Mutations in a minibinder against Moraxella NinB

The binder covers a mostly helical surface of the Moraxella NinB protein, where nonpolar side chains lie among polar and charged ones. The starting design is a helical minibinder of 84 residues. All structures and outcomes here are computed predictions, and none has been confirmed by experiment.

Target sequence: MNQRFRLLNLDIFKACTDEILARFTKSDKPVNVIITDDDETRSHAQNRLYWLWLTQIGDAWGQDKDSLHIDFKRRFLSRIYLRDGTDTRLNDCLPSLQIVKQTAGTAVYEAIAQQIASGISTTKASTKQMTEYLNDIYAFCYGRGLLLQIPSDLEWVCTKS

Starting binder sequence: NEEEREERREKLERALEELMRVVEELLGKDPEAASKPIRLFLYLLLFFSEESEDDSGESNEEEREENRRFIDYWRKKLAALLAQ

The two are predicted to dock like this:
């Protein structure tokens, strides 16, 4: 259910109907179609942009996007959540992680931190937090020579809200 | 896929084993400090349990039952260590 068409003109309308027909003829399961008059929410658009960027990064660097998801959550989203108290489980884990690092060393600390990061949900992020997270990813990629592309239908997500 | 799920489980198992070692060491040296890695151990199991149930994908009842047995096994191992 990842296909979304904003029916702004007849060309997009035709593309939408072509996709519905193609999926109907190929699918062994019933096809569900959701039709709304509402604009795409900012949070929904940010989530689409996030996964599109993970795909671009994965293609460019030869990495699995689920692994990138966990790595970026650890690098960037965990810091934002710790600062803002969005997921108090992370705040509760910090003293314990320090003791583990001191007792068992960096390798064990890193393995445990990675397992904690895999449990972080982007769905808890506010649009302000998600904006910061996306900006961190953009800057990280830019510093490593990758210019992330923003689809035309998502350019509004990157402007001031 | 099946290989990625097994790899993630193996990494989690190694992390839980290392955490058990940390708990055991601290119980001998500084028992009050051991409460923190014990809490962390329980949080890892909680995160695993929530990810398994929150996975809206192809999870079936057999997989859910296997995950419950995994959590039970590690919960019992921790309890046995603490009972010493």
């Amino acid at each position: 259910m990842n296909q979304r068409f904003r029916l702004l003109n007849l060309d997009i309308f035709k593309a939408c109907t072509d996709e519905i027909l193609a999926r109907f003829t190929k699918s062994d399961k019933p096809v569900n179609v959701i039709i709304t008059d509402d604009d795409e929410t900012r949070s929904h658009a940010q989530n689409r942009l996030y996964w599109l960027w993970l795909t671009q990064i994965g293609d460019a660097w030869g990495q699995d996007k689920d692994s990138l998801h966990i790595d970026f959550k650890r690098r960037f989203l965990s810091r934002i959540y710790l600062r803002d108290g969005t997921d108090t489980r992370l705040n509760d884990c910090l003293p314990s992680l320090q003791i583990v690092k001191q007792t068992a060393g960096t390798a064990v600390y890193e393995a445990i931190a990675q397992q904690i990061a895999s449990g972080i949900s982007t769905t808890k992020a506010s649009t302000k937090q998600m904006t910061e997270y996306l900006n961190d990813i953009y800057a990280f990629c830019y510093g490593r020579g990758l210019l992330l592309q923003i689809p035309s239908d998502l350019e509004w997500v990157c402007t001031k809200s | 896929n099946e290989e990625e799920r097994e790899e993630r489980r193996e990494k989690l198992e190694r992390a839980l084993e290392e955490l058990m070692r940390v708990v055991e060491e601290l119980l001998g040296k500084d028992p009050e400090a051991a409460s923190k890695p014990i809490r962390l151990f329980l949080y890892l199991l909680l995160f695993f349990s929530e990810e398994s149930e929150d996975d809206s994908g192809e999870s079936n009842e057999e997989e859910r039952e296997e995950n419950r047995r995994f959590i039970d096994y590690w919960r019992k191992k921790l309890a046995a260590l603490l009972a010493q």

Every mutation is in the binder, and each mutant is made from the running best and compared with it.

1. Tyr43 to Glu, in helix 2, ranks lower than the starting design. The tyrosine rests against target Arg89, Asp92 and Cys93 and hydrogen bonds to the aspartate, whereas the mutant cannot be placed with confidence. Glutamate removes the ring and would bring a negative charge near target Asp92, and either change may be responsible.

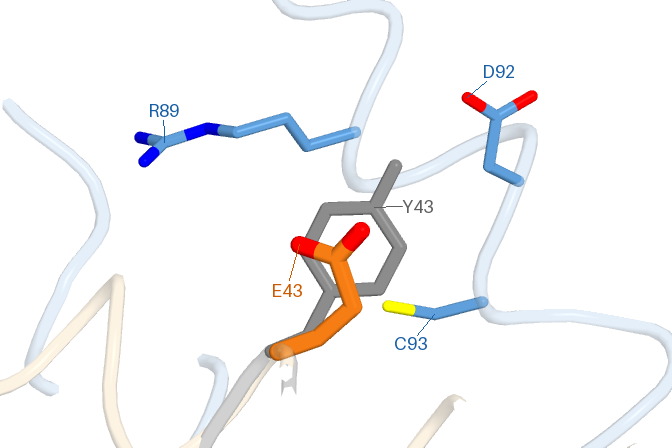
Tyr43 to Glu, with the old side chain in gray, the new one in orange and target Arg89, Asp92 and Cys93 in blue. These views use one predicted model apiece and draw its polar contacts as dashes; only those that persist from model to model count as bonds in the text.

2. Val22 to Ser, Glu25 to Lys and Leu44 to Glu together come out behind, with no reliable binding mode. In helix 1, Val22 originally contacts target Thr103, which Glu25 only grazes, while Leu44 in helix 2 meets target Gln115 and Ile116. A charge beside that isoleucine is plausibly costly, but the mutations are not tested separately.

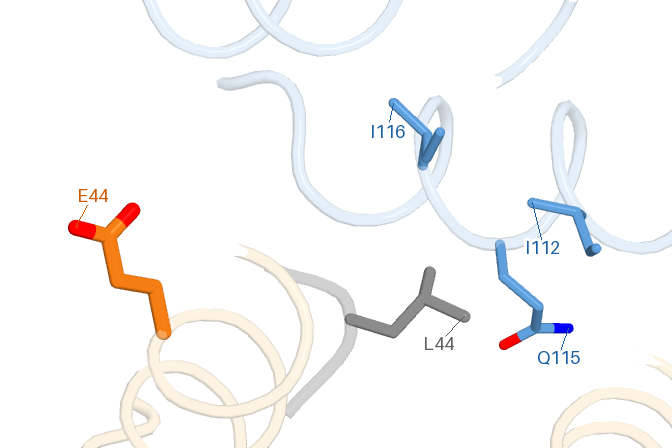
Leu44 to Glu, superimposed on the earlier pose, with target Ile112, Gln115 and Ile116.

3. Leu26 to Arg, in helix 1, ranks lower. The leucine makes only marginal contact with target Ile99 and Thr103, yet the mutant has no well-defined position on the target. Such light contacts do not explain the result.

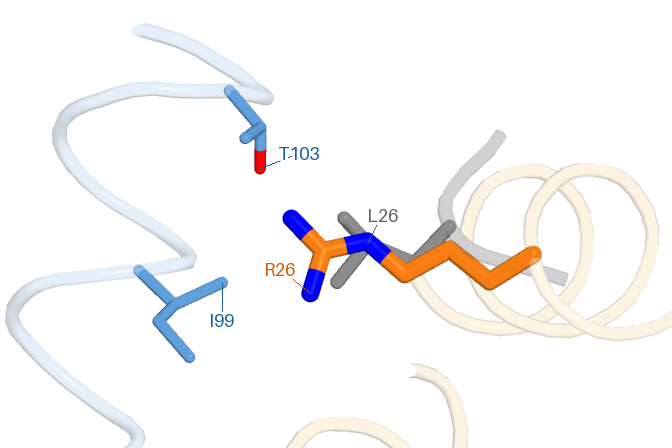
Leu26 to Arg beside target Ile99 and Thr103.

4. With Leu12 to Asn, Val22 to Ile and Tyr43 to Lys, the design falls behind in the prediction. The original residues meet target Gln115, Thr103 and the patch around Asp92, respectively, and the mutant's placement is uncertain. Lost nonpolar surface at binder positions 12 and 43 may contribute.

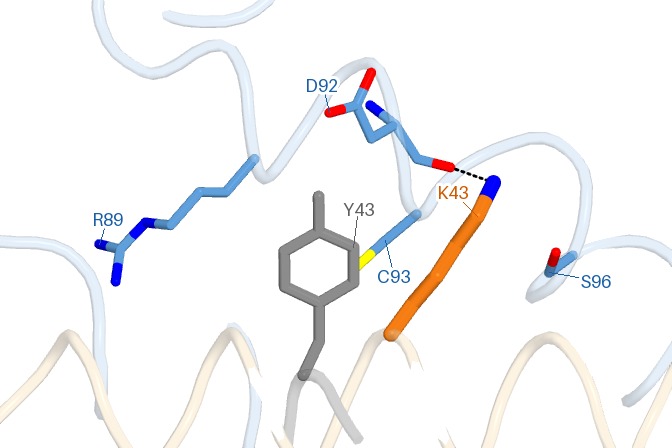
Tyr43 to Lys with target Arg89, Asp92, Cys93 and Ser96.

5. Glu50 to Tyr, in helix 2, comes out behind. The glutamate forms a salt bridge with target Arg89, which a neutral tyrosine cannot replace, and no dependable complex is predicted. The charge pair may help position the starting design.

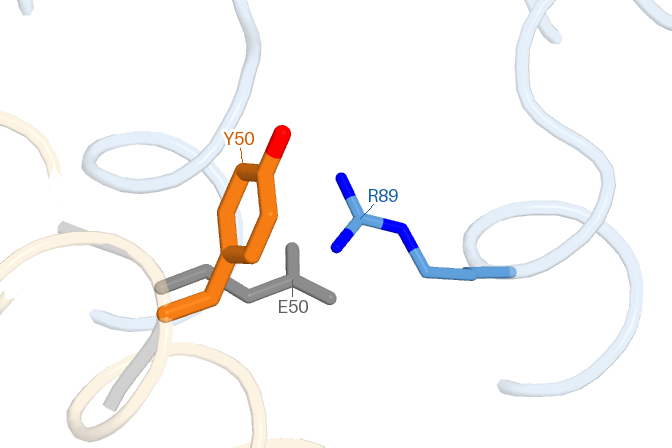
Glu50 to Tyr, overlaid on the earlier pose, near target Arg89.

6. Leu19 to Tyr, in helix 1, ranks about level, so the starting design remains the running best. The leucine contacts target Ile112, whereas the larger tyrosine meets target Val100 and the binder shifts. New contacts, including binder Phe48 with target Gln115, may offset those that binder Lys36 loses: its packing against target Pro95 and its backbone hydrogen bond to target Ser96.

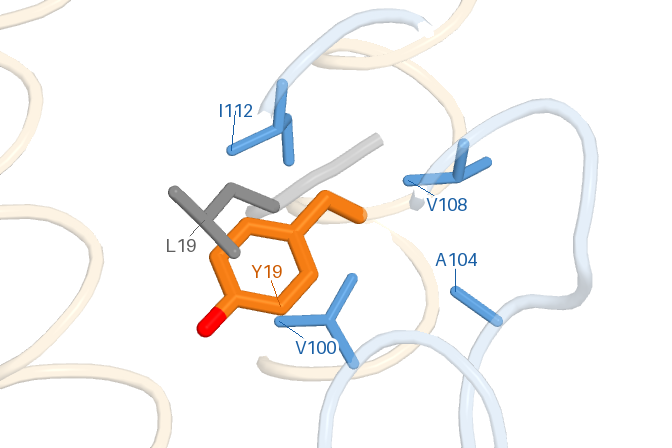
Leu19 to Tyr among target Val100, Ala104, Val108 and Ile112.

7. Lys36 to Ala, in helix 2, comes out far ahead and becomes the running best. Alanine still touches target Ser96 and Ile99 but gives up target Pro95 and the backbone hydrogen bond to the serine. Binder Val22 moves from target Thr103 to Ala104, and binder Leu40 exchanges target Cys93 and Ile116 for Val100. A short side chain probably lets the helices settle more favorably against the target.

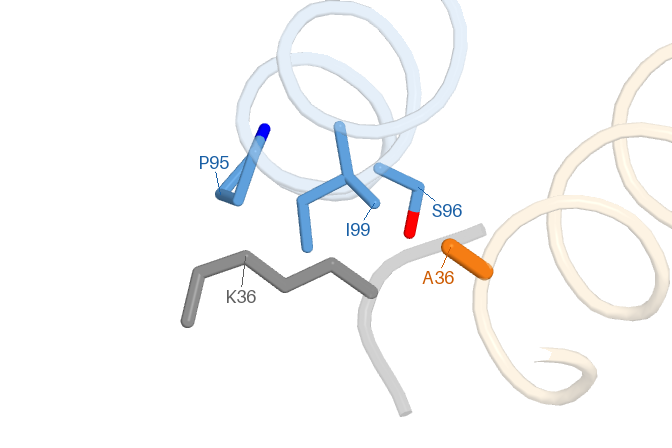
Lys36 to Ala with target Pro95, Ser96 and Ile99.

8. The combination of Leu19 to Val, Leu46 to Val and Glu51 to Gln ranks far lower. Val19 gains closer contact with target Ile112, and position 46 still only brushes target Arg89. Loop residue 51 leaves target Gly119 and scarcely reaches target Ser118, while binder Val22 slips from target Ala104 to Val100 and Thr103. The altered seating may matter, but no single mutation can be blamed.

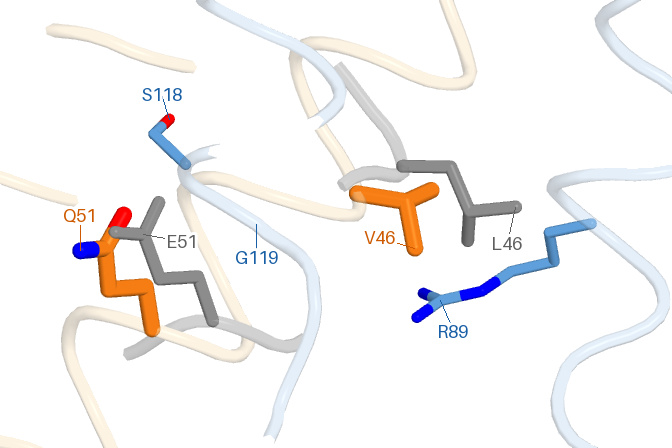
Glu51 to Gln and Leu46 to Val with target Arg89, Ser118 and Gly119.

9. Ala36 to Met puts the design far behind. Methionine restores the lysine's contact with target Pro95 and the backbone hydrogen bond to target Ser96, while binder Leu12, Val22 and Leu40 lose target Gln115, Ala104 and Val100, respectively. Because both charged lysine and neutral methionine trail alanine, size is the likelier problem at this position.

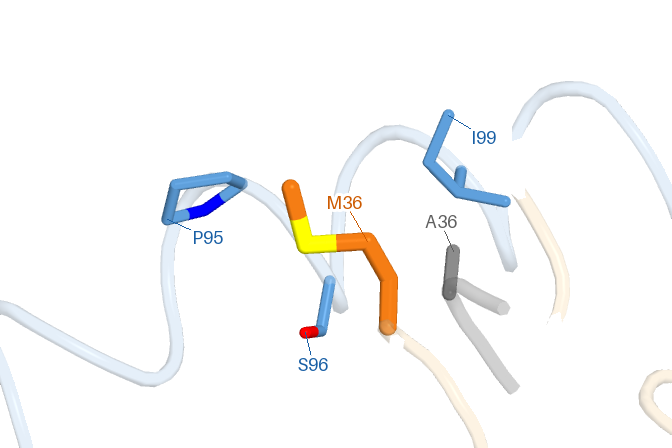
Ala36 to Met beside target Pro95, Ser96 and Ile99.

10. Leu40 to Ser, in helix 2, ranks higher and is carried forward with Ala36. Leucine reaches target Leu97, Val100 and Ile112, whereas serine lies against target Ser96 and Ile99. Binder Ala36 loses target Ile99, but binder Leu16, Val22 and Pro37 gain target Ile112, Thr103 and Ile99, respectively. Removing bulk seems to let other residues approach, outweighing the leucine's own hydrophobic contacts.

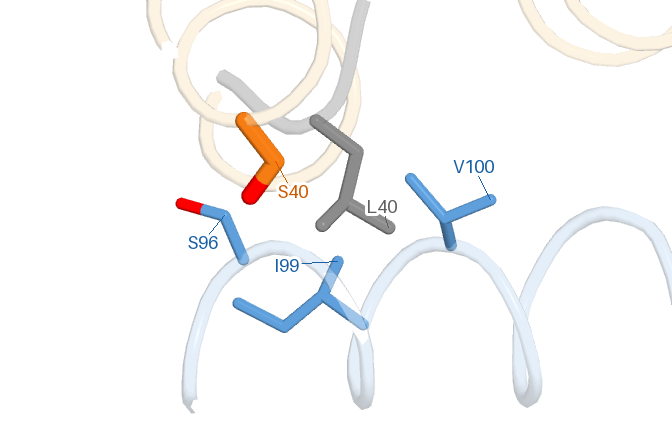
Leu40 to Ser, with the old binder superimposed on the new pose, near target Ser96, Ile99 and Val100.

11. Leu12 to Gln, Phe47 to Trp and Glu50 to Asp together come out far behind, leaving the binder without a reliable placement. Beforehand, Leu12 contacts target Ile112 and Gln115, Phe47 sits against target Arg89, Cys93 and Ile116, and Glu50 only skims the arginine. Added polarity at position 12 or crowding at position 47 could each account for the drop.

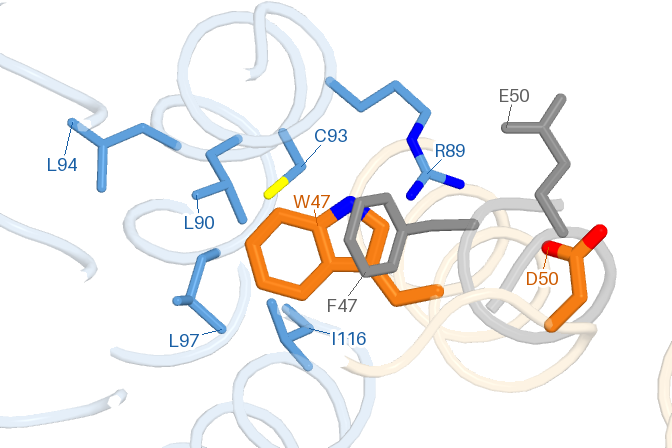
Phe47 to Trp and Glu50 to Asp, overlaid on the earlier pose, with target residues including Arg89, Cys93 and Ile116.

12. Glu4 to Arg, in helix 1, leaves the ranking essentially unchanged and is not kept. Both side chains touch target Asp64. Arginine removes the pairing of like charges there but loses a hydrogen bond to target Ser67, and binder Phe47 parts from target Cys93. These effects may cancel.

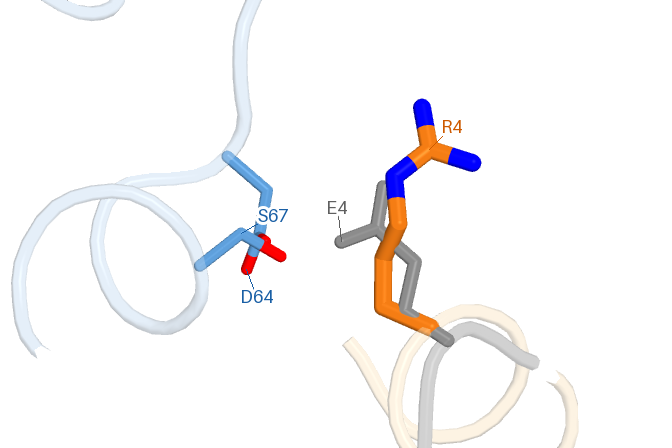
Glu4 to Arg with target Asp64 and Ser67.

13. Glu13 to Lys, in helix 1, comes out about even with the running best, which stays in place. Neither side chain contacts the target consistently, which probably explains why the charge reversal is tolerated.

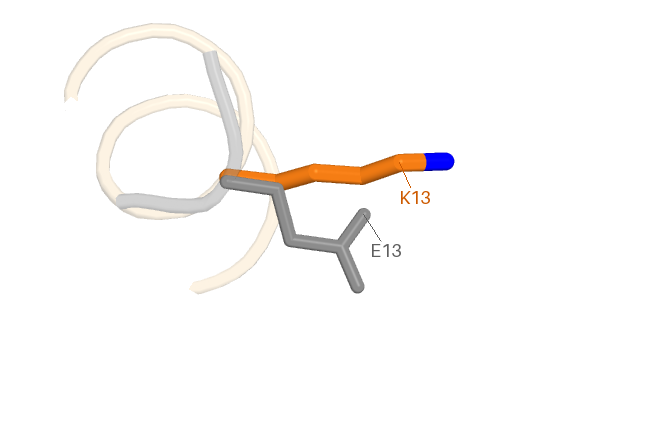
Glu13 to Lys, with no target residue near enough to draw.

14. Tyr43 to Phe, Glu51 to Asn and Trp74 to Gln come out ahead, and all three enter the running best. Phe43 keeps the ring's contacts with target Asp92 and Cys93, suggesting that the hydroxyl is dispensable. Asn51 hydrogen bonds to target Arg89, whereas Glu51 has no steady partner by this stage. Position 74, in helix 3, has none before or after. Binder Arg8 also gains contact with target Gln114 and Gln115, hydrogen bonding to the latter. The gain cannot be assigned to any one mutation.

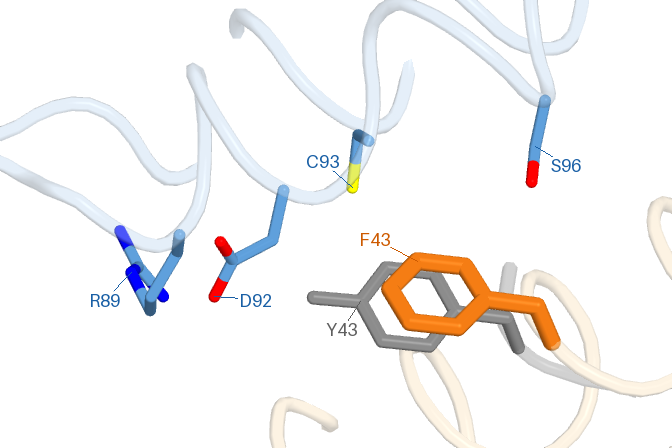
Tyr43 to Phe with target Arg89, Asp92, Cys93 and Ser96.

15. Glu50 to Lys ranks about the same and is not adopted. Neither residue has a persistent target contact. The salt bridge to target Arg89 seen in the starting design is already gone, which may be why this position now accepts a change, unlike in mutant 5.

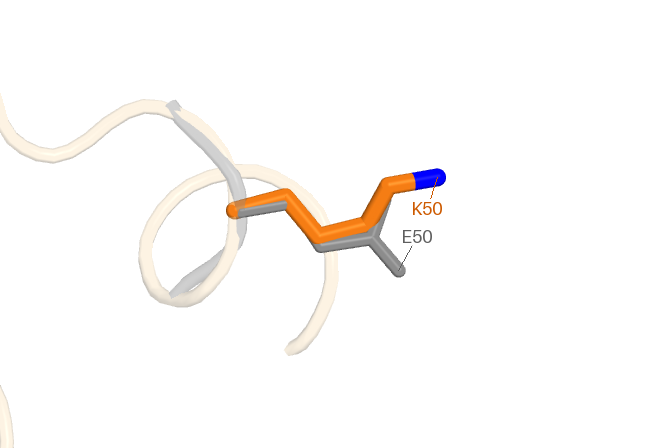
Glu50 to Lys, with no target residue close enough to show.

16. Phe48 to Glu, in helix 2, ranks far lower. The ring covers target Ile112, Gln115 and Ile116, and the mutant yields no trustworthy complex. A carboxylate probably suits this largely hydrophobic patch poorly, since it would shed water without gaining an opposite charge.

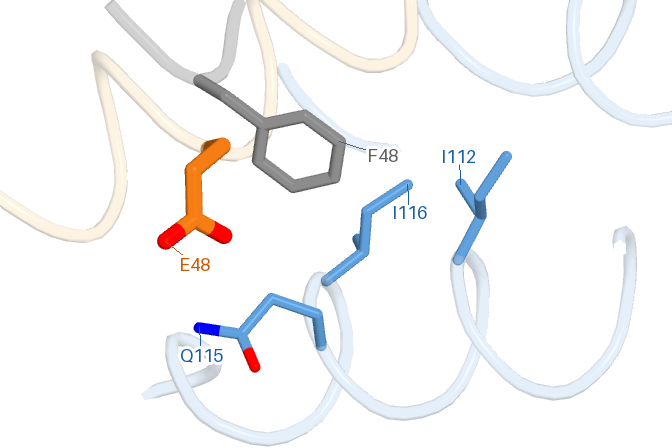
Phe48 to Glu, superimposed on the earlier pose, with target Ile112, Gln115 and Ile116.

17. Phe47 to Ile, in helix 2, falls far behind in the prediction. Phenylalanine spans target Arg89, Cys93 and Ile116, while the isoleucine mutant has no settled placement. Hydrophobicity alone appears insufficient, as the shorter, branched side chain lacks the reach and flat face of the ring.

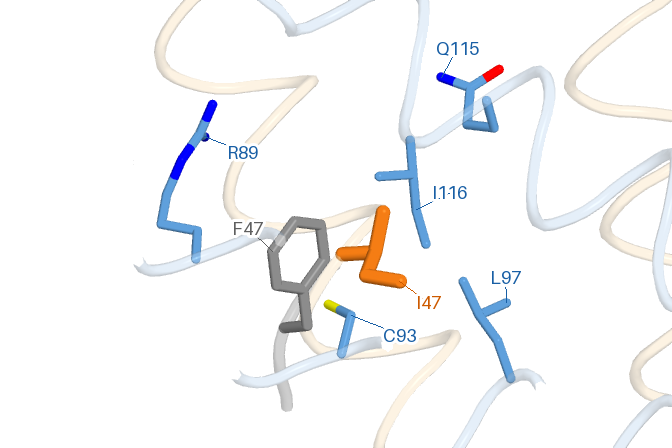
Phe47 to Ile, overlaid on the earlier pose, with target Arg89, Cys93, Leu97, Gln115 and Ile116.

The best design overall is mutant 14, which ranks far higher than the start and has a confidently predicted interface. It carries Lys36 to Ala, Leu40 to Ser, Tyr43 to Phe, Glu51 to Asn and Trp74 to Gln.

Final binder sequence: NEEEREERREKLERALEELMRVVEELLGKDPEAASAPIRSFLFLLLFFSENSEDDSGESNEEEREENRRFIDYQRKKLAALLAQ

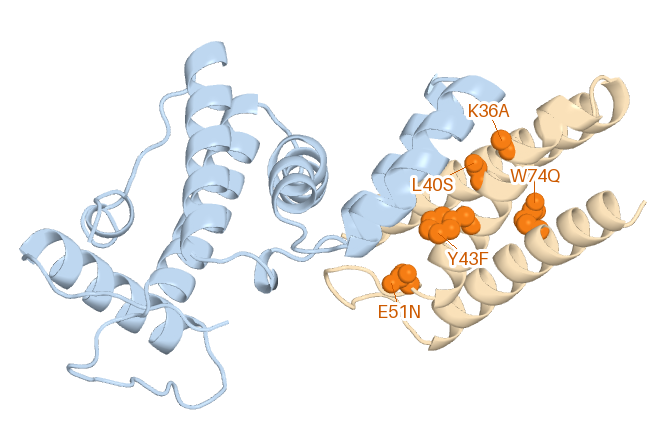
The final complex, with the target in pale blue, the binder in pale orange and the side chains that differ from the start as orange spheres.

Against this target, the predictions favor a nonpolar, ring-rich face on binder helix 2. Phe43 and Phe47 cover the region around target Cys93, Leu44 meets target Ser96 and Ile112, and Phe48 lies over target Ile112 and Ile116. Glutamate at binder position 43 or 48 is disfavored, as is isoleucine at 47, while the evidence against a charge at 44 comes only from a combined mutant. Earlier in the same helix, small side chains are preferred: alanine over lysine or methionine at 36, and serine over leucine at 40.

The favored design also lays nonpolar helix 1 residues (Leu12, Ala15, Leu16, Leu19 and Val22) along the target surface from Val100 to Gln115. Around this core, binder Arg8 and Asn51 hydrogen bond to target Gln115 and Arg89, respectively, and binder Asp55 forms a salt bridge with target Lys73, although none of these three is tested alone. Charge reversals at binder positions 4, 13 and 50 bring no predicted gain. The predictions chiefly favor keeping the rings at 43, 47 and 48 and avoiding bulk at 36 and 40.